Engineer: The target is 3-hydroxybutyryl-CoA dehydratase from an unclassified Oleiphilus.

Target sequence: MRVLENITYDELRVSDYATFTKTLSDENLVLFAATNGEMPLSALSVDAAKKNVYDDTVGYGMWASSLISTAFDKVIPGPGSIYLDQNLSFKRKVELGDTLTVKLTVLQKLENHRVLFQCDVSNQDGEVVVNGESTVIAPIDKISVDQQSLPRVHIKN

Starting minibinder: NDDDDEITINQRVDFLDDGRVHIRSVGILEGPDGSTKEVVKEVTIPAKYQKFIQKILLFLMFLILTELLN

This is the structural model for those sequences.
């Protein structure tokens, strides 16, 4: 159970970093698409869902990239962040069952609330899977998403 | 092909003066001999859909990777 709190442009400092780790078997993009109806492809279009090509190396690369997106949205800077630019290099295949660690590091603070991040995704053996740089607009206002405002399965708070 | 192929994805979001959002994604597959294959996908959307930018970026990346590897 986690309260999501962003980090604003004014709070971010160069060299700040965060990490985010997931095992792909728990976050399999294909499994999400198949089982809960909140398919990433269906959120974009029915036509994209009909182009079912997630059963190979492409799908696994997409999982690694989606973890970078999740880390920006939930960890650093968190809620209120807007993507502007990405440059990603795919260095190594991702396999089902891999545990991937995303590390996002502030490289530069730029004008207009833009922040340049170094992005590194590594597997359980410490090998780089994806690396690159992303520029986001960091949130200006402090935002907290209280877990008490969300549905609960086991805990009443 | 071998395991030395390299794929890079460059994505850019531009907020236009008229309020629209232009999203452009470029994928490059570079073989070990220096040969390249390039795929470009882009879309322009009204500002009211800006909350979907991340999903659009991931979708364009998906289309690019599919085309580069097929």
């Amino acid at each position: 159970m986690r309260v999501l709190e962003n980090i604003t442009y004014d709070e971010l400092r160069v060299s700040d970093y965060a990490t985010f780790t997931k095992t792909l078997s728990d976050e399999n993009l294909v499994l999400f698409a198949a089982t809960n109806g909140e398919m990433p492809l269906s959120a974009l279009s029915v036509d994209a869902a009909k182009k079912n090509v997630y059963d190979d190396t492409v799908g696994y690369g997409m999982w690694a990239s989606s973890l970078i997106s999740t880390a920006f949205d939930k960890v650093i800077p968190g809620p209120g962040s807007i993507y502007l630019d990405q440059n990603l290099s795919f260095k190594r295949k991702v396999e089902l069952g891999d545990t991937l660690t995303v590390k996002l590091t502030v490289l530069q603070k730029l004008e207009n609330h833009r922040v340049l991040f170094q992005c590194d995704v590594s597997n359980q053996d410490g090998e780089v899977v994806v690396n690159g740089e992303s520029t986001v607009i960091a949130p200006i206002d402090k935002i907290s998403v209280d877990q008490q405002s969300l549905p609960r399965v086991h805990i009443k708070n | 092909n071998d395991d030395d192929d390299e794929i890079t994805i460059n994505q850019r979001v531009d907020f236009l003066d008229d309020g629209r959002v232009h999203i452009r994604s470029v994928g490059i597959l570079e073989g070990p001999d220096g040969s390249t294959k390039e795929v470009v996908k882009e879309v322009t959307i009204p500002a009211k859909y800006q909350k979907f930018i991340q999903k659009i970026l991931l979708f364009l990346m998906f289309l690019i990777l599919t085309e580069l590897l097929n």

Analyst: All structures and outcomes here are computed predictions, untested by experiment.

Engineer: What does E6S/I7V/N10M/L65A do to the binder?

Analyst: It is expected to reduce affinity, so the starting design remains the parent. On the binder's first strand, S6 gives up a salt bridge to target K91, while V7 still pairs with target F90 and M10 rests against target N87. In the helix, A65 keeps target V58 but loses M62. Either loss could contribute.

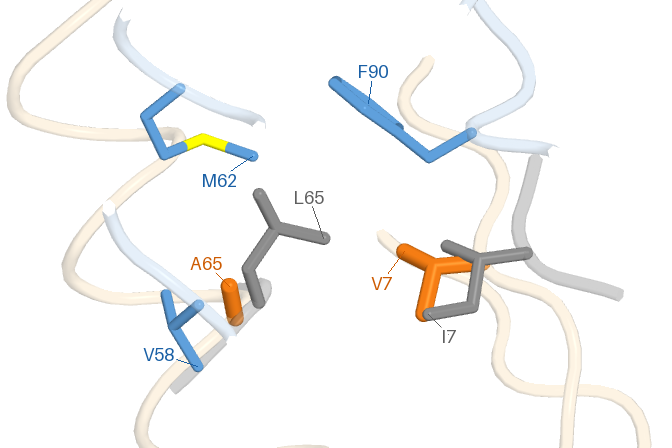
I7V and L65A near target V58, M62 and F90, with old side chains gray, new ones orange and target residues blue. Throughout, dashed lines are the polar contacts of just the one model drawn; the discussion ignores those that don't recur across predictions.

Engineer: And V13I/F15Y, further along that strand?

Analyst: The modelled interface improves, and this mutant becomes the parent. I13 keeps its backbone pairing with target L84 and extends its packing to Y83. Y15 still lies against target I82 and L84, and adds a hydrogen bond to the Y83 backbone. Both plausibly secure this stretch of strand.

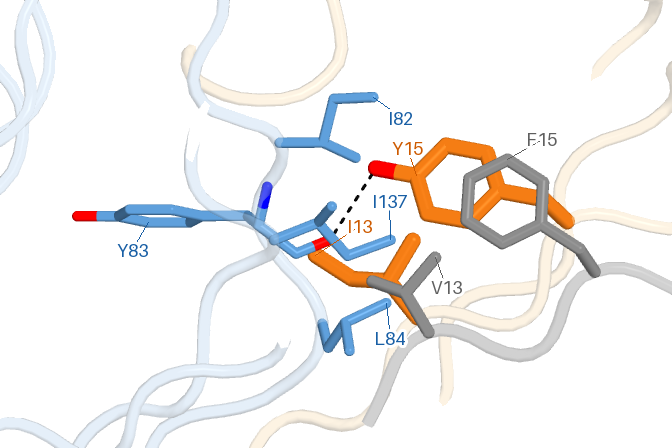
V13I and F15Y beside target I82, Y83 and L84.

Engineer: How does I7H/Y15N fare?

Analyst: It comes out far behind in the prediction. H7 retains the contacts with target F90, but N15 has no stable contact, and the binder shifts position. Losing the aromatic ring probably removes an anchor.

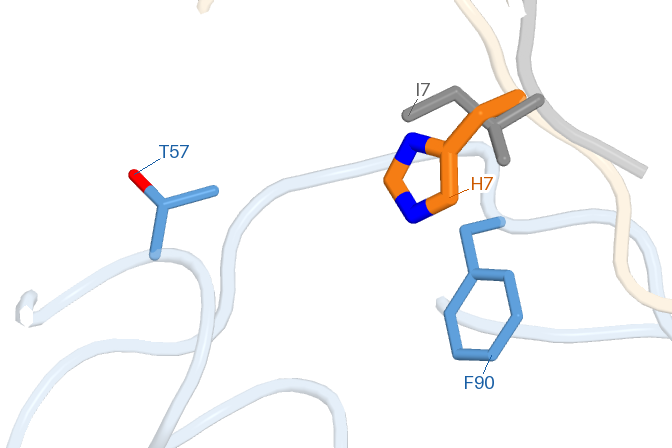
I7H with target T57 and F90.

Engineer: What about I13V/M61R/F62Y/L69F?

Analyst: This is predicted to impair binding. V13 no longer reaches target Y83, and R61 leaves target F90 while hydrogen bonding to S65 and Q86. Y62 adds a hydrogen bond to target E38, and F69 reaches target V58. The lost packing may outweigh these gains.

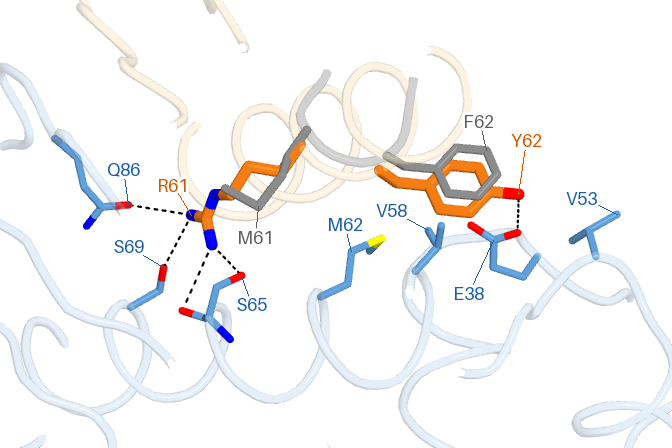
M61R and F62Y near target E38, M62, S65 and Q86.

Engineer: Suppose we take E6M/F62Y.

Analyst: Predicted affinity is essentially unchanged, so the parent stays. M6 loses the salt bridge to target K91, and Y62 keeps target V58 and M62 but not E38. That bridge looks dispensable.

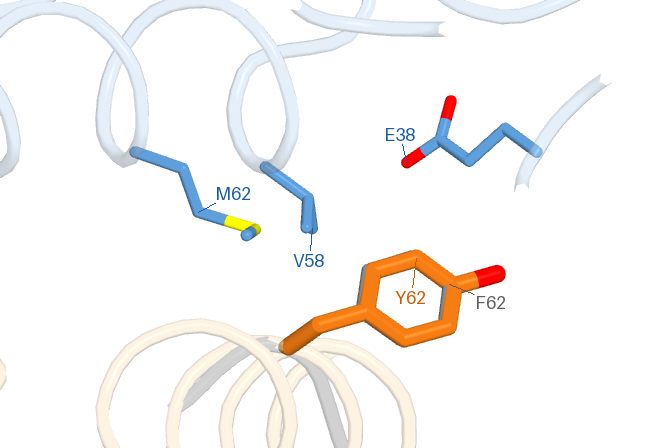
F62Y with target E38, V58 and M62.

Engineer: What happens with M61Q/L65M in the helix?

Analyst: The pair is expected to enhance affinity and is carried forward. Q61 trades packing on target S65 and F90 for a hydrogen bond to S65. M65 keeps target V58 and reaches F90, so the flexible methionine may take over the nonpolar job while glutamine suits the serine.

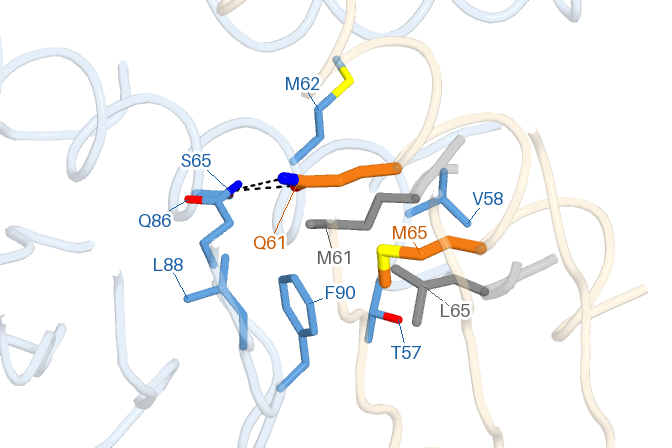
M61Q and L65M near target V58, S65 and F90.

Engineer: And I9E/I13V?

Analyst: The modelled interface deteriorates. E9 still pairs with the backbone of target L88 but stops packing against F90, and a carboxylate is a poor partner for that ring. V13 keeps its contacts this time, which points toward E9.

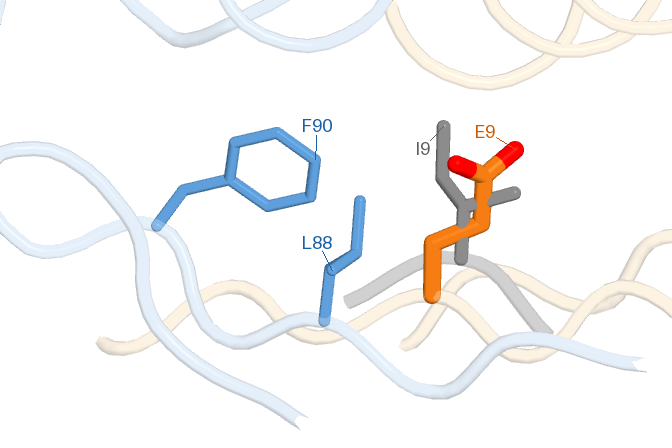
I9E beside target L88 and F90.

Engineer: How about Y15F/M65W?

Analyst: It falls behind the parent in the prediction. Without the hydroxyl, F15 loses the hydrogen bond to the backbone of target Y83. W65 adds contact with target G61, but binder Q54 loses hydrogen bonds to target S69 and Y83. The bulky ring may displace the helix.

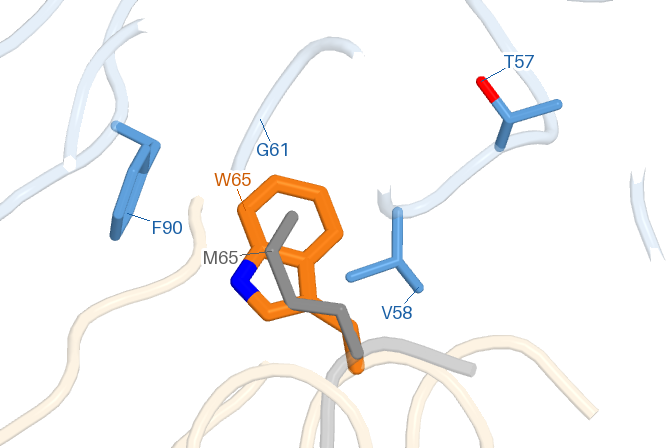
M65W near target V58, G61 and F90.

Engineer: What comes of D2N/Q54P/F62R/L69N?

Analyst: The prediction is about level, and the parent is retained. N2 loses a salt bridge to target K93, while R62 forms one with target E38. P54 drops the glutamine's hydrogen bonds but still contacts target Y83, and N69 stays marginal. Gains and losses may cancel.

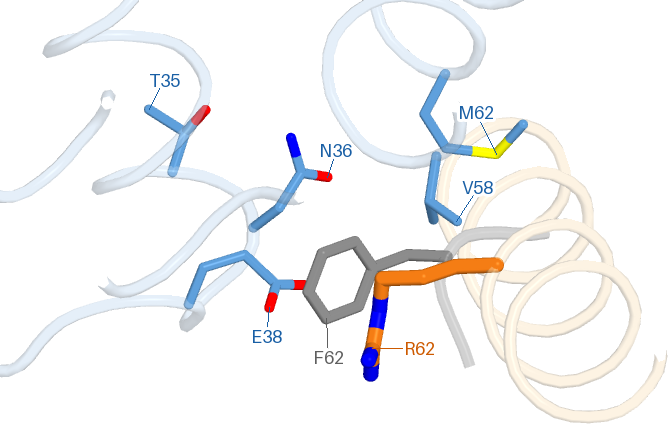
F62R with target E38, V58 and M62.

Engineer: And E6R/Q11K/L57V/L69M?

Analyst: Affinity is expected to drop. R6 puts a positive charge near target K91, and the shorter V57 loses target Y83. K11 preserves the bonds to target Q86 and M69 packs against target V58, so repulsion and lost packing are the likelier causes.

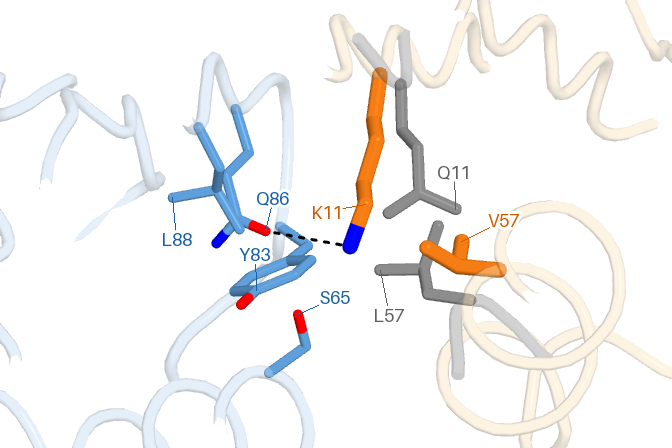
Q11K and L57V near target Y83 and Q86.

Engineer: What does L58N/M65L give?

Analyst: A poorer modelled interface. In the helix, polar N58 keeps target S66 but loses S65, and L65 no longer reaches target F90. Both thin out the packing.

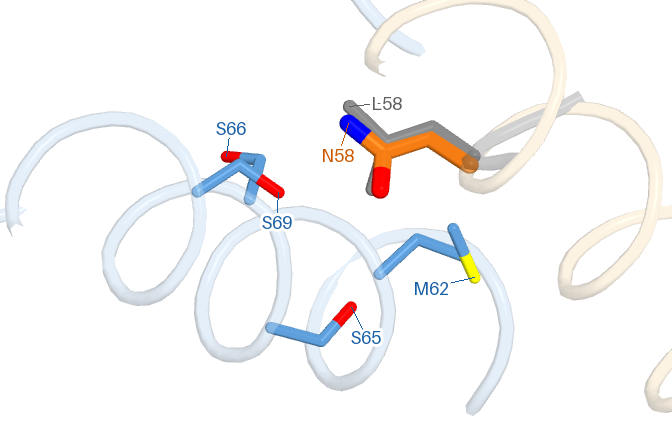
L58N beside target S65 and S66.

Engineer: How does D3L/Q54P/F59E/F62Y compare?

Analyst: It comes out ahead in the prediction and becomes the parent. In the N-terminal loop, D3 has no stable contact, whereas L3 packs along target F90, K91, R92 and K93 and pairs with the K91 backbone. Binder D2 gains a salt bridge to target R92, and binder K55 a hydrogen bond to the backbone of target T35. P54 keeps only target Y83, E59 makes no lasting contact, and Y62 packs as before. L3 is the likeliest contributor, though it is not isolated.

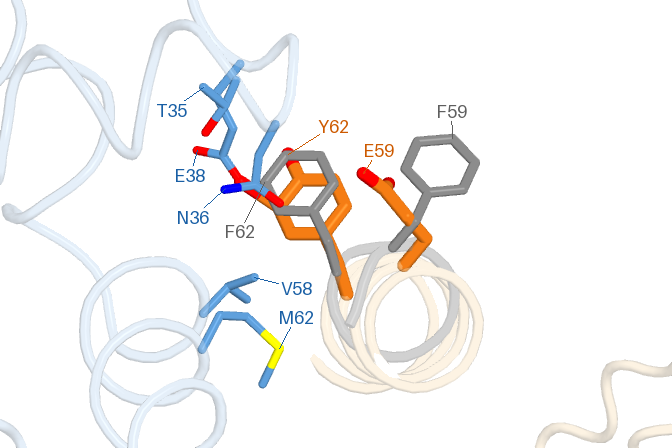
F59E and F62Y near target T35, V58 and M62.

Engineer: What about K55Q/M65E?

Analyst: These swaps are predicted to impair binding. Q55 loses the bond to target T35. E65 brings charge to a nonpolar patch, keeping target V58 but losing M62 and F90. Binder L3 and I7 also lose some of their hold.

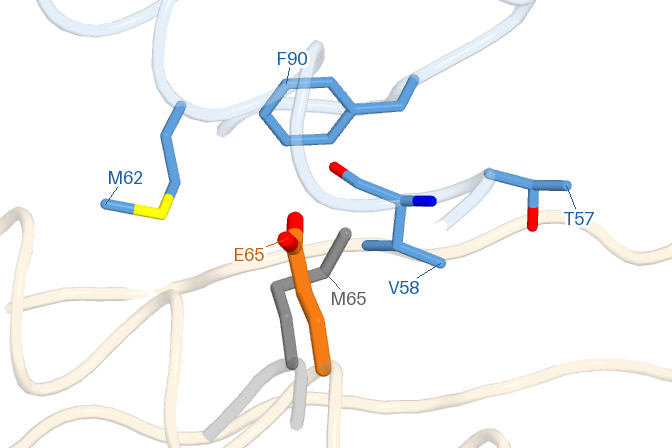
M65E near target V58, M62 and F90.

Engineer: And I9V/N10Q/I53R/L69H?

Analyst: The modelled interface deteriorates sharply. Yet V9, Q10 and H69 keep their predecessors' contacts with target L88, F90, N87 and T57, and R53 only grazes the target. Binder P54, L58 and Y62 lose some packing, but the contacts don't explain so large a drop.

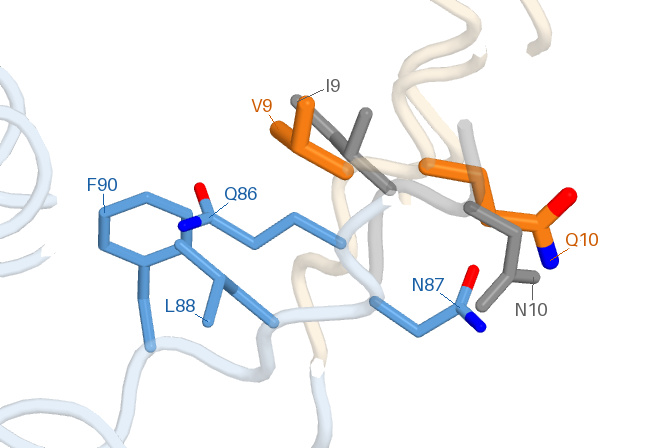
I9V and N10Q beside target N87, L88 and F90.

Engineer: How does T8S/I13M do?

Analyst: It roughly ties in the prediction, leaving the parent in place. S8 loosens contact with target S89, while M13 keeps target Y83 and L84 and adds D85. Position 13 seems to accept a longer nonpolar side chain.

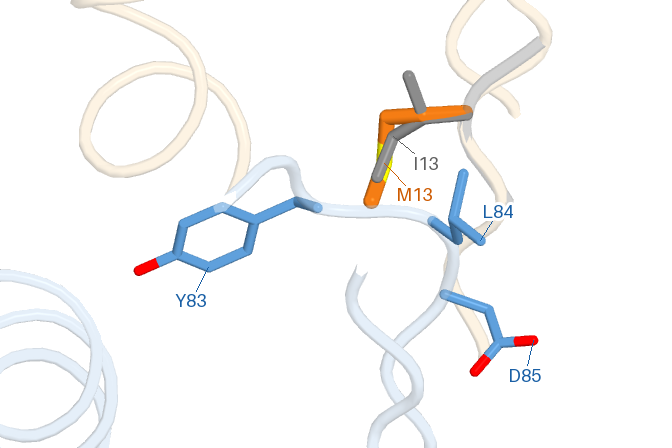
I13M with target Y83, L84 and D85.

Engineer: What about L3M/L57V?

Analyst: That is expected to reduce affinity. M3 loses target K93 and the backbone bond to K91, and V57 gives up already faint contacts with target Y83 and Q86. Leucine's shape may seat the loop better.

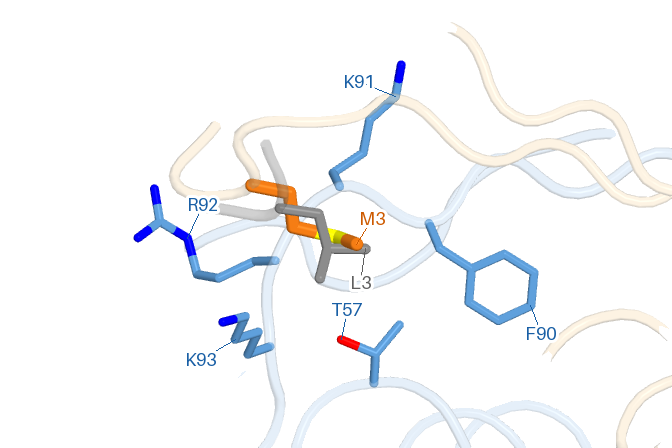
L3M beside target F90, K91, R92 and K93.

Engineer: And L3V/I7V/Q11L/L57F?

Analyst: This mutant comes out behind in the prediction. V3 has no stable contact, and V7 keeps its backbone bond but not its packing with target F90. L11 cannot make the glutamine's side-chain hydrogen bond to target Q86, which F57 merely brushes. The shortened side chains probably loosen the grip around F90.

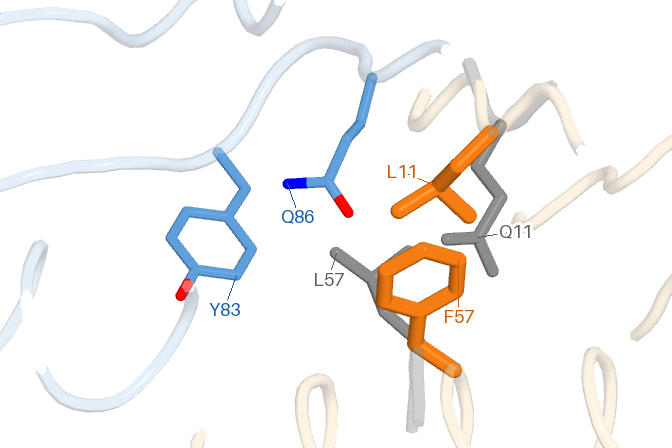
Q11L and L57F near target Y83 and Q86.

Engineer: Which design is best overall?

Analyst: The one carrying D3L/V13I/F15Y/Q54P/F59E/M61Q/F62Y/L65M. It is far ahead of the start in the prediction, with a confidently modelled interface.

Final sequence: NDLDDEITINQRIDYLDDGRVHIRSVGILEGPDGSTKEVVKEVTIPAKYQKFIPKILLELQYLIMTELLN

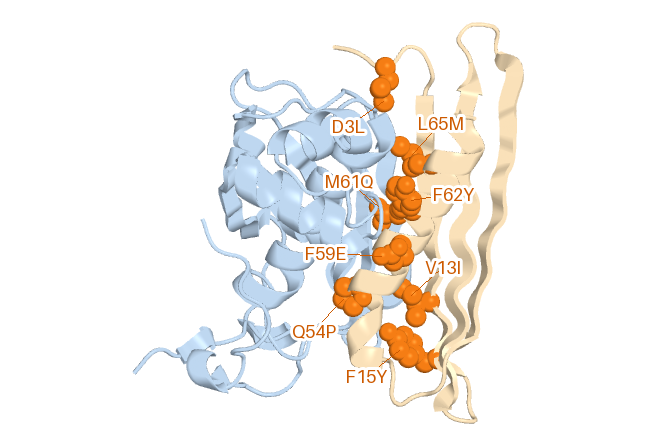
The final complex, with the target pale blue, the binder pale orange and side chains that differ from the start as orange spheres.

Engineer: What does this target want from a binder?

Analyst: The predictions favor a strand whose positions 7, 9, 11 and 13 pair with the backbone of target F90, L88, Q86 and L84. Target F90 draws nonpolar side chains from the binder's loop, strand and helix: L3, I7, I9 and M65. Further along, the models prefer isoleucine or methionine at binder position 13, and tyrosine at 15, which combines packing with a hydrogen bond to target Y83.

In the helix, they favor L58 against target S65 and S66, Q61 bonding to target S65, and an aromatic residue at 62 over target V58 and M62, though arginine there appears tolerated. The bonds from binder E6 and Q54 seem expendable.

The predictions argue against glutamate at binder positions 9 or 65, arginine at 6 near target K91, tryptophan at 65, and smaller side chains at 3, 15 or 65. Since every mutant combines swaps, these preferences are inferences.